# Tuning a helical minibinder against Aeromonas thiol peroxidase

Target, a thiol peroxidase from Aeromonas: MSIMSTKKITFLGNPISVIGSSPAIGEKAKDFELINGNLEKVSLNSFDGKKKVVSVFPSIDTPVCASSVKEFNQFAATIENCVVLCVSADLPFAQSRYCGAEGLDNVVMLSTYRNDCFMHDYGTYLNTEPLVGLSARAVFILDEDNKVIYHQLVGELTNEPDYEKIKSIISA

Starting binder, 81 residues: GREEEIEEEYERLRRRFPRYLAENYGDVLRGFSEEARIVVRWAFGRAVRRRLARGERMSDEEFERETRRIIEHMREFKRRQ

The binder meets the target with three helices. Helix 1 lies against the target's L91, F93 and R97. Helix 2 runs from the target's F11 and L12, past T62 and L134, to Y113. Helix 3 covers the target's F11, N14, I16, E129 and P130.

All structures and outcomes here come from a structure prediction model, and none has been tested experimentally. Each candidate is built on the running best and compared with it.

## R49V

In helix 2, R49 touches the target's A89, D90 and L91, with a hydrogen bond to the A89 backbone and a salt bridge to D90. Valine is predicted to stabilize the complex, so this becomes the running best.

V49 packs against the target's L91 and Y113, while the binder's R46 gains a salt bridge to the target's D116. A compact nonpolar group probably suits these neighbors better than a long, charged one.

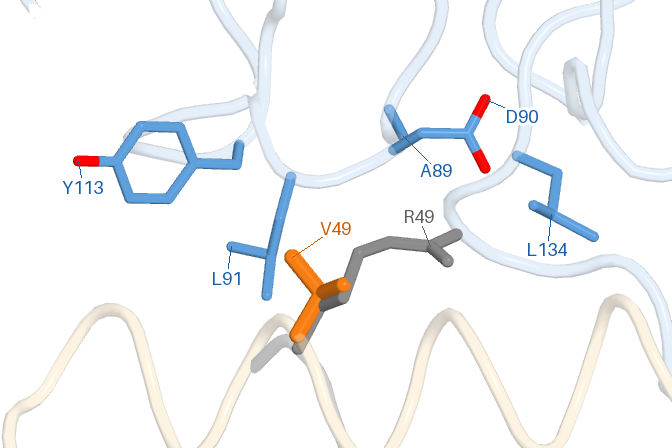
R49V beside the target's A89, D90, L91 and Y113, with the old side chain gray, the new one orange and target residues blue. Here and below, any dashes link polar atoms that lie close in one sampled model; only those that persist from model to model count as bonds in the text.

## M74Q+Q81E

M74 in helix 3 rests on the target's P130, and the terminal Q81 grazes the target's N14. Predicted binding is sharply reduced.

Q74 still meets P130 and E81 packs on N14, though the bridge from the binder's R46 to the target's D116 disappears. A polar amide may be a poor cover for proline, but either change could be responsible.

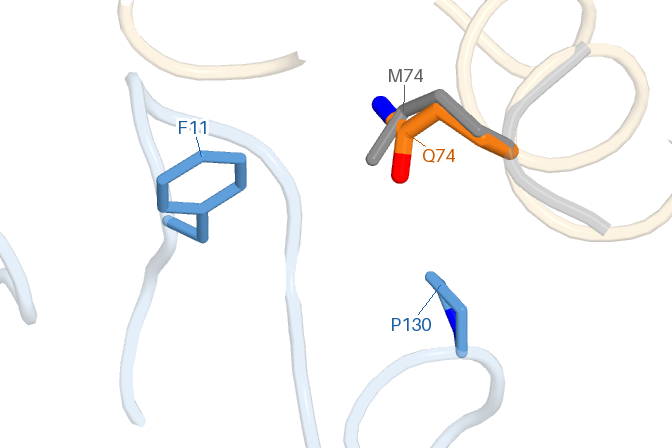
M74Q near the target's F11 and P130.

## E7W+W42Y

E7 in helix 1 touches the target's F93, while W42 in helix 2 spans the target's P58, S59, T62, L131, L134 and L157. The pair is expected to reduce affinity greatly.

W7 reaches more of the target, adding L91, A94 and R97. Y42 gains the target's D61 but gives up P58, L131 and L157, suggesting that the smaller ring underfills a hydrophobic pocket.

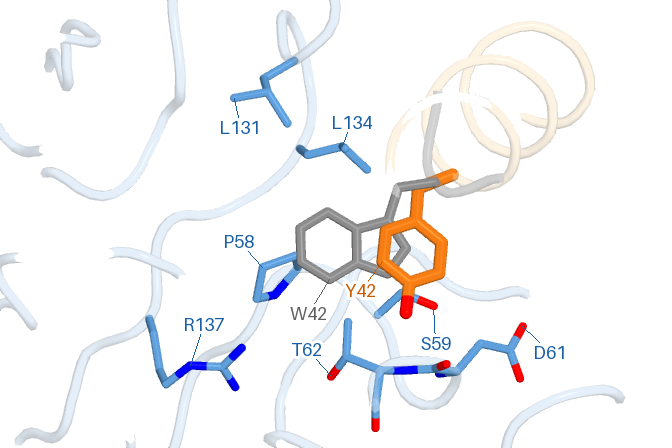
W42Y among the target's P58, S59, D61, T62, L131 and L134.

## V49R+R68E

V49 sits on the target's L91 and Y113, and R68 in helix 3 has no lasting target contact. Together, the changes are predicted to destabilize the complex.

R49 recovers its bonds to the target's A89 and D90, and E68 stays clear of the interface. This agrees with the first candidate: those polar bonds seem to be worth less than valine's packing.

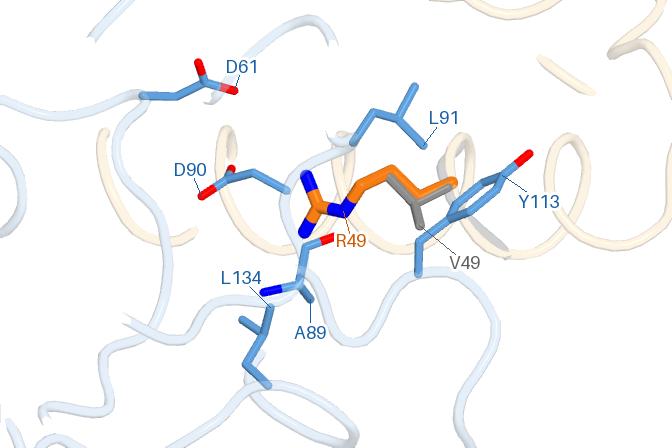
V49R beside the target's A89, D90, L91 and Y113.

## E7D

This change shortens E7, which touches the target's F93, by one carbon. Predicted binding is essentially unchanged, and the running best keeps glutamate.

D7 retains F93 and adds a salt bridge to the target's R97, while the binder's Y10 loses the target's A94. An exposed charge pair may gain little because water competes for both partners.

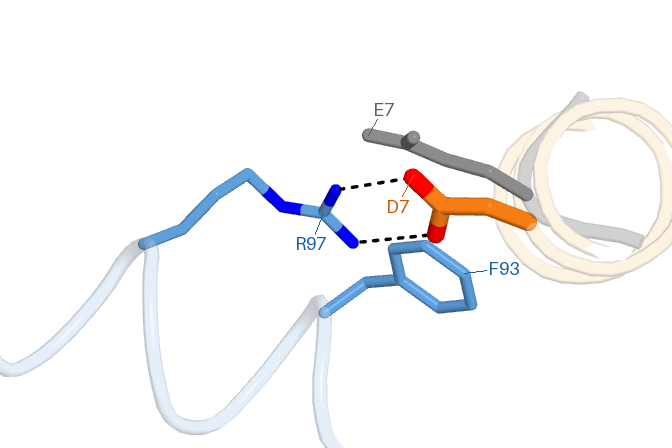
E7D with the target's F93 and R97.

## M74F+Q81T

The binder's M74 covers the target's P130, and Q81 brushes the target's N14. A large drop in affinity is predicted.

F74 keeps P130 and adds the target's F11, while T81 remains a marginal contact with N14. The contacts do not explain the loss.

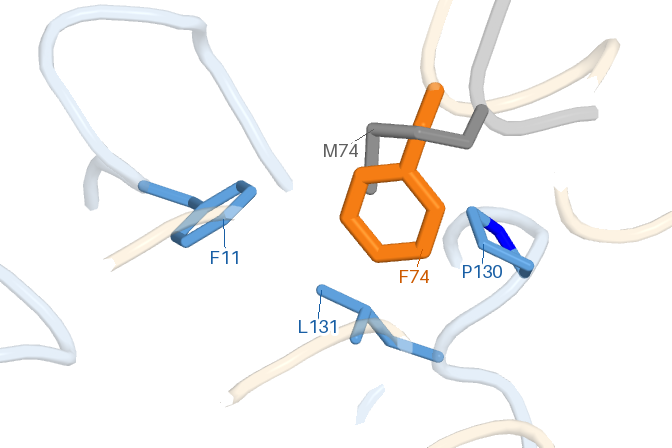
M74F against the target's F11, P130 and L131.

## I38Y+R46L

Both positions are in helix 2. I38 touches the target's T62. R46 lies on the target's A89, G133 and L134, bonding to the G133 backbone and pairing with D116. The changes are expected to enhance affinity, and both join the running best.

Y38 extends across the target's T62 and P63, while L46 keeps G133 and L134 without the polar bonds. A ring against proline and a leucine against leucine are both plausible gains, though their shares cannot be separated.

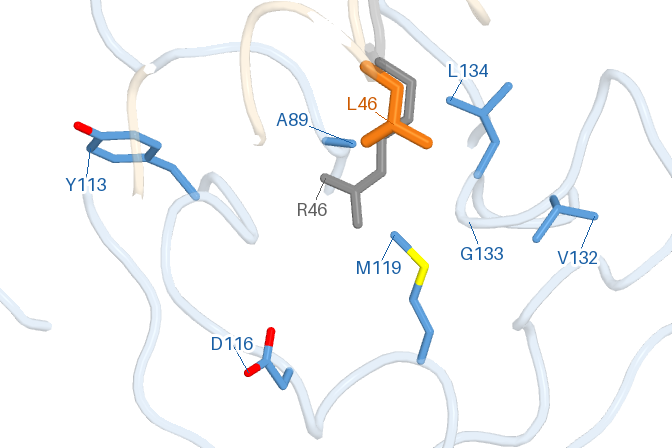
R46L near the target's A89, D116, G133 and L134.

## V39G+F77W

V39 in helix 2 nestles against the target's F11, P130 and L131. F77 in helix 3 contacts the target's F11, N14, I16, T128 and P130. Predicted binding is reduced.

G39 hardly reaches the target, and W77 loses N14 and T128. Glycine probably leaves a gap and weakens the helix, and the larger ring may also fit less well.

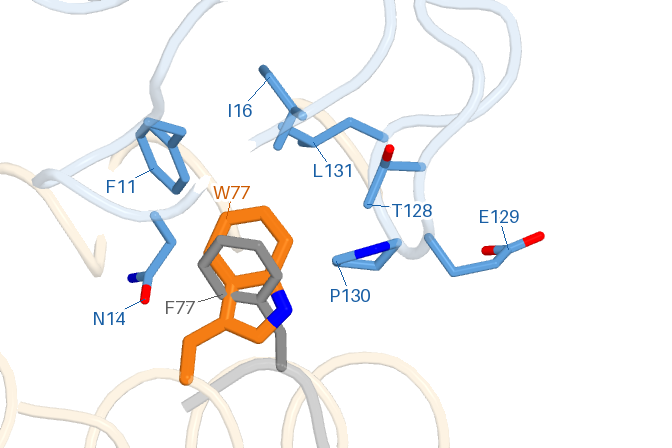
F77W among the target's F11, N14, I16, T128 and P130.

## E35L+L52M

Toward opposite ends of helix 2, E35 lies against the target's F11, L12 and T158, and L52 skims the target's L91, Y113 and R114. This candidate is predicted to destabilize the complex severely.

L35 loses F11, and the backbone of M52 forms a hydrogen bond to Y113. These small shifts do not account for the size of the drop, but a more hydrophobic side chain is evidently no guarantee of improvement.

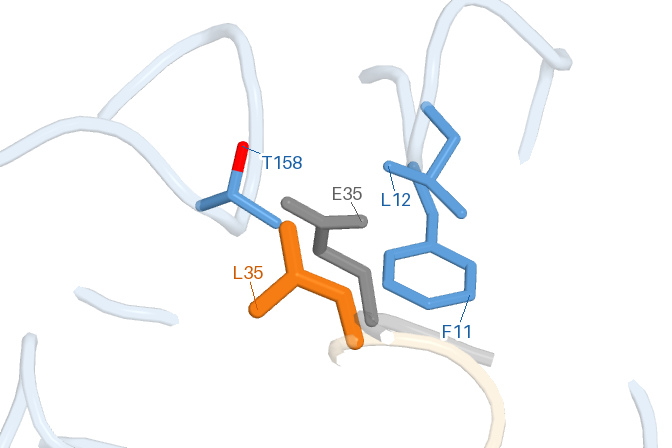
E35L beside the target's F11, L12 and T158.

## V39R+R41H

V39 packs against the target's F11, P130 and L131, and nearby R41 forms a salt bridge with the target's D61. Expected affinity falls steeply.

The model cannot place this binder reliably, so there are no new contacts to read. Arginine may be too long and too charged for valine's nonpolar site, and histidine would probably weaken the D61 pairing.

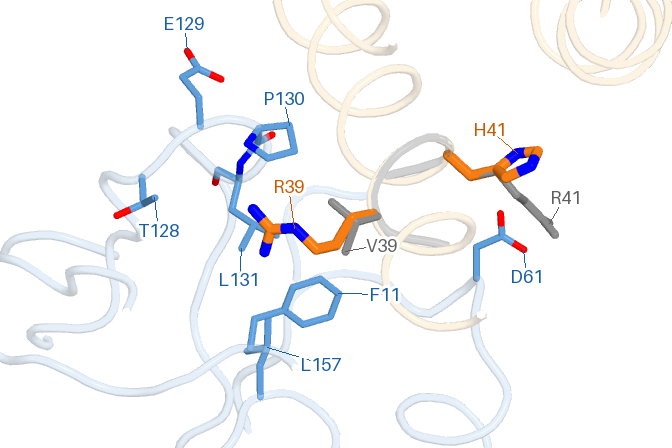
V39R+R41H laid onto the earlier design's pose, near the target's F11, D61, P130 and L131.

## H73V+F77R

In helix 3, H73 touches the target's E129 and P130 and hydrogen-bonds to E129. F77 covers the patch around the target's F11 and I16. The pair is expected to reduce affinity.

V73 keeps the packing but cannot make the hydrogen bond. R77 leaves F11 and only skirts the surrounding residues. Either loss could contribute.

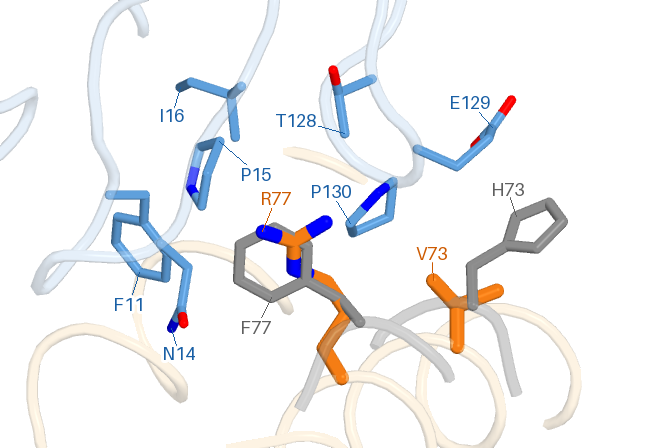
H73V+F77R with the target's F11, N14, I16, E129 and P130.

## E3Q+E7D

At the start of helix 1, E3 touches the target's L39 and E7 the target's F93. Predicted binding is improved, making this the running best.

Q3 packs on both L39 and F93, and D7 again bridges to the target's R97. Since E7D alone made no clear difference on an earlier design, the gain likely involves E3Q or the combination. A neutral amide may sit more easily against nonpolar residues than a carboxylate does.

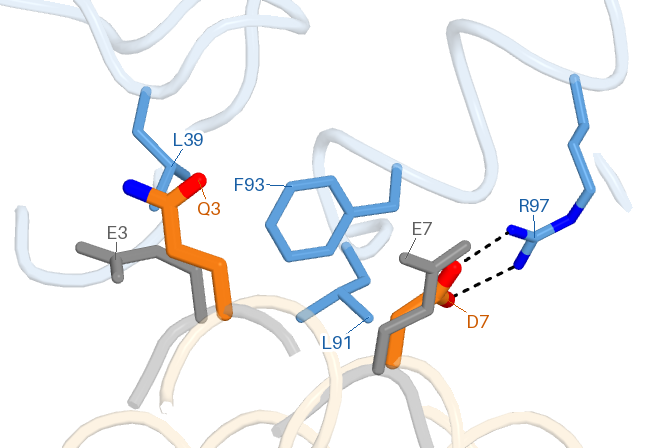
E3Q+E7D near the target's L39, L91, F93 and R97.

## D7W+R50K

D7 touches the target's F93 and pairs with R97, while R50 in helix 2 lightly contacts the target's Y125, V132 and G133. The changes are predicted to destabilize the complex.

W7 keeps F93 but forfeits the salt bridge, and K50 has no consistent contact. The binder's Q3 and I6 both lose F93, so the bulky ring may be displacing its neighbors.

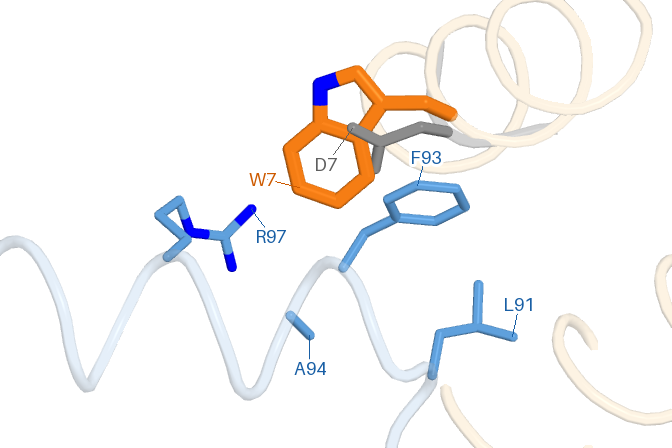
D7W beside the target's L91, F93, A94 and R97.

## D7Y+F77E

The binder's D7 meets the target's F93 and R97, and F77 rests on the target's F11, N14, I16 and T128. Predicted binding is much reduced.

Y7 touches F93, but both D7's and E11's salt bridges to the target's R97 are gone. E77 drops out of the interface, probably because a carboxylate is a poor match for F11 and I16. Both ends of the binder lose contacts, so the cause may be shared.

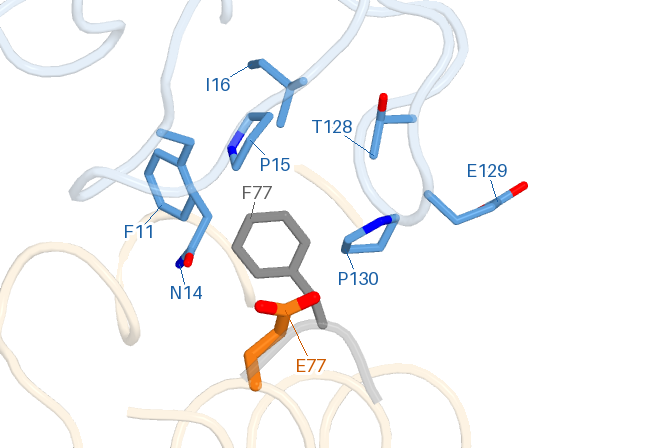
F77E near the target's F11, N14, I16 and T128.

## V39R+R41K

V39 occupies the site formed by the target's F11, P130 and L131, and R41 pairs with the target's D61. The changes are expected to cut affinity drastically.

Again, no dependable binding pose emerges. Lysine preserves the positive charge at position 41, so suspicion falls on V39R, the change shared with V39R+R41H, although it is never tested alone.

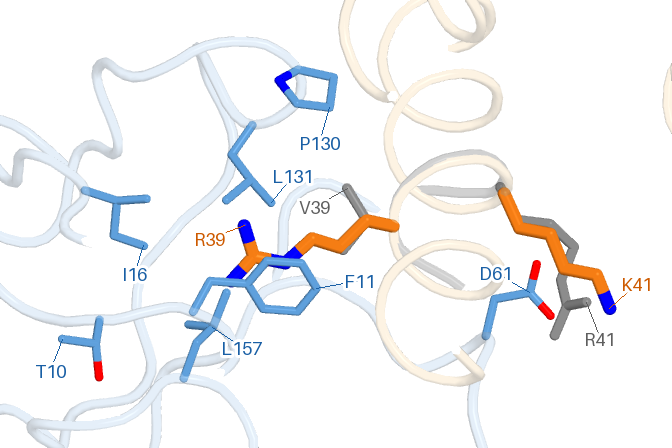
V39R+R41K laid onto the earlier design's pose, near the target's F11, D61, P130 and L131.

## D7N+V39F

D7 bridges to the target's R97 beside F93, and V39 contacts the target's F11, P130 and L131. Strong destabilization of the complex is predicted.

The binder's placement is too uncertain to assign contacts. Asparagine removes a charge, but phenylalanine is the larger change in shape. Taken with the glycine and arginine candidates, this suggests that position 39 needs a nonpolar side chain of about valine's size.

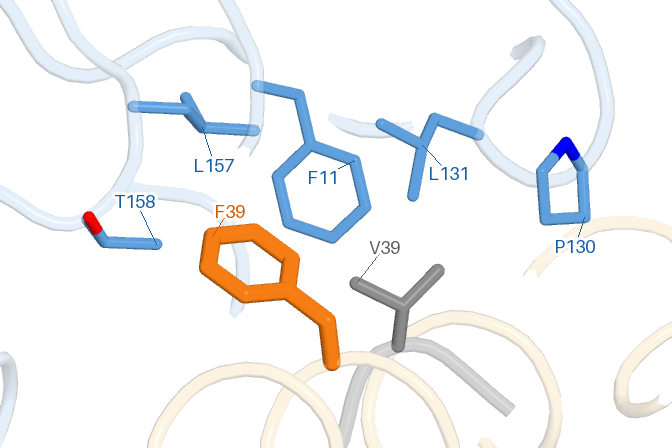
V39F with the target's F11, P130, L131 and L157.

## E11Y+A36Q

In helix 1, E11 packs against the target's R97 and forms a salt bridge with it. A36 in helix 2 just reaches the target's F11. Expected affinity declines.

Y11 still lies against R97 but has no charge to pair with it, while Q36 packs on the target's F11 and L12. The added packing may not repay the lost bridge.

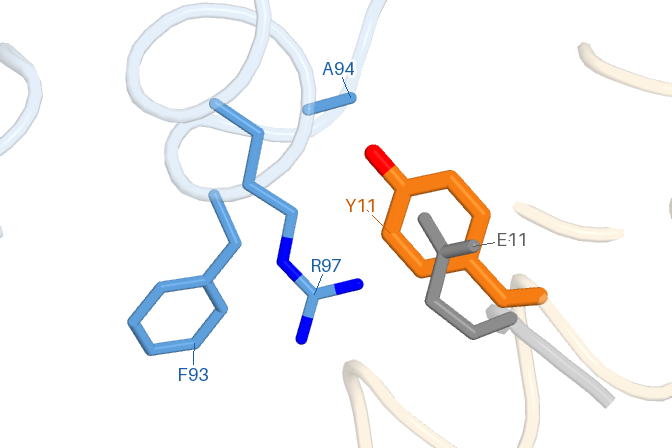
E11Y near the target's F93, A94 and R97.

## Y10T

Y10 in helix 1 lies across the target's L91 and A94. With threonine in its place, predicted binding is greatly reduced.

T10 scarcely reaches L91. Elsewhere, the binder's I6 loses the target's F93, and E35 loses the target's F11 and L12. This single change suggests that the large ring helps seat the whole binder, and threonine's low helix propensity may add to the cost.

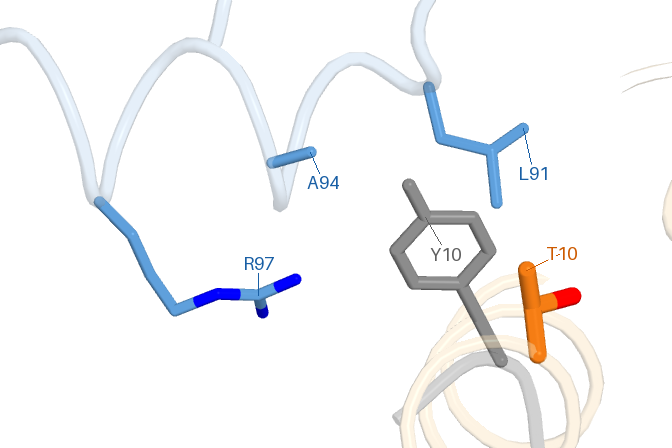
Y10T beside the target's L91, A94 and R97.

## What this target wants from a binder

The best design overall carries E3Q+E7D+I38Y+R46L+R49V. Its modelled interface is confident, and its predicted binding is greatly improved over the start.

Final sequence: GRQEEIDEEYERLRRRFPRYLAENYGDVLRGFSEEARYVVRWAFGLAVVRRLARGERMSDEEFERETRRIIEHMREFKRRQ

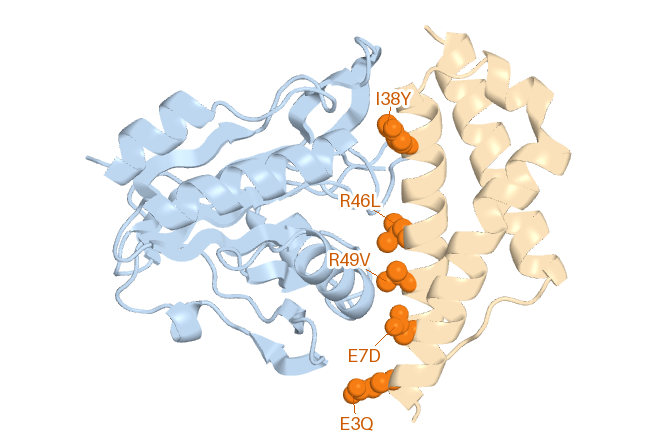
The final complex, with the target pale blue, the binder pale orange and the side chains that differ from the start as orange spheres.

The predictions favor a largely nonpolar face on helix 2: Y38 over the target's T62 and P63, a compact V39 against the target's F11 and L131, and a broad W42 between the target's P58 and L134. Farther along, L46 and V49 are preferred to arginines, even at the cost of salt bridges.

On helix 1, they favor aromatic Y10 against the target's L91, neutral Q3 by the target's F93, and acidic residues at 7 and 11 facing the target's R97. On helix 3, they favor keeping H73 for its hydrogen bond to the target's E129, M74 on the target's P130, and F77 over the target's F11 and I16.

The changes to avoid, by these predictions, are shrinking the rings at 10 or 42, resizing 39, placing a charge at 39 or 77, and putting a bulky aromatic at 7. Only positions 10 and 49 show a clear effect from a single change, so the other preferences are inferred from pairs.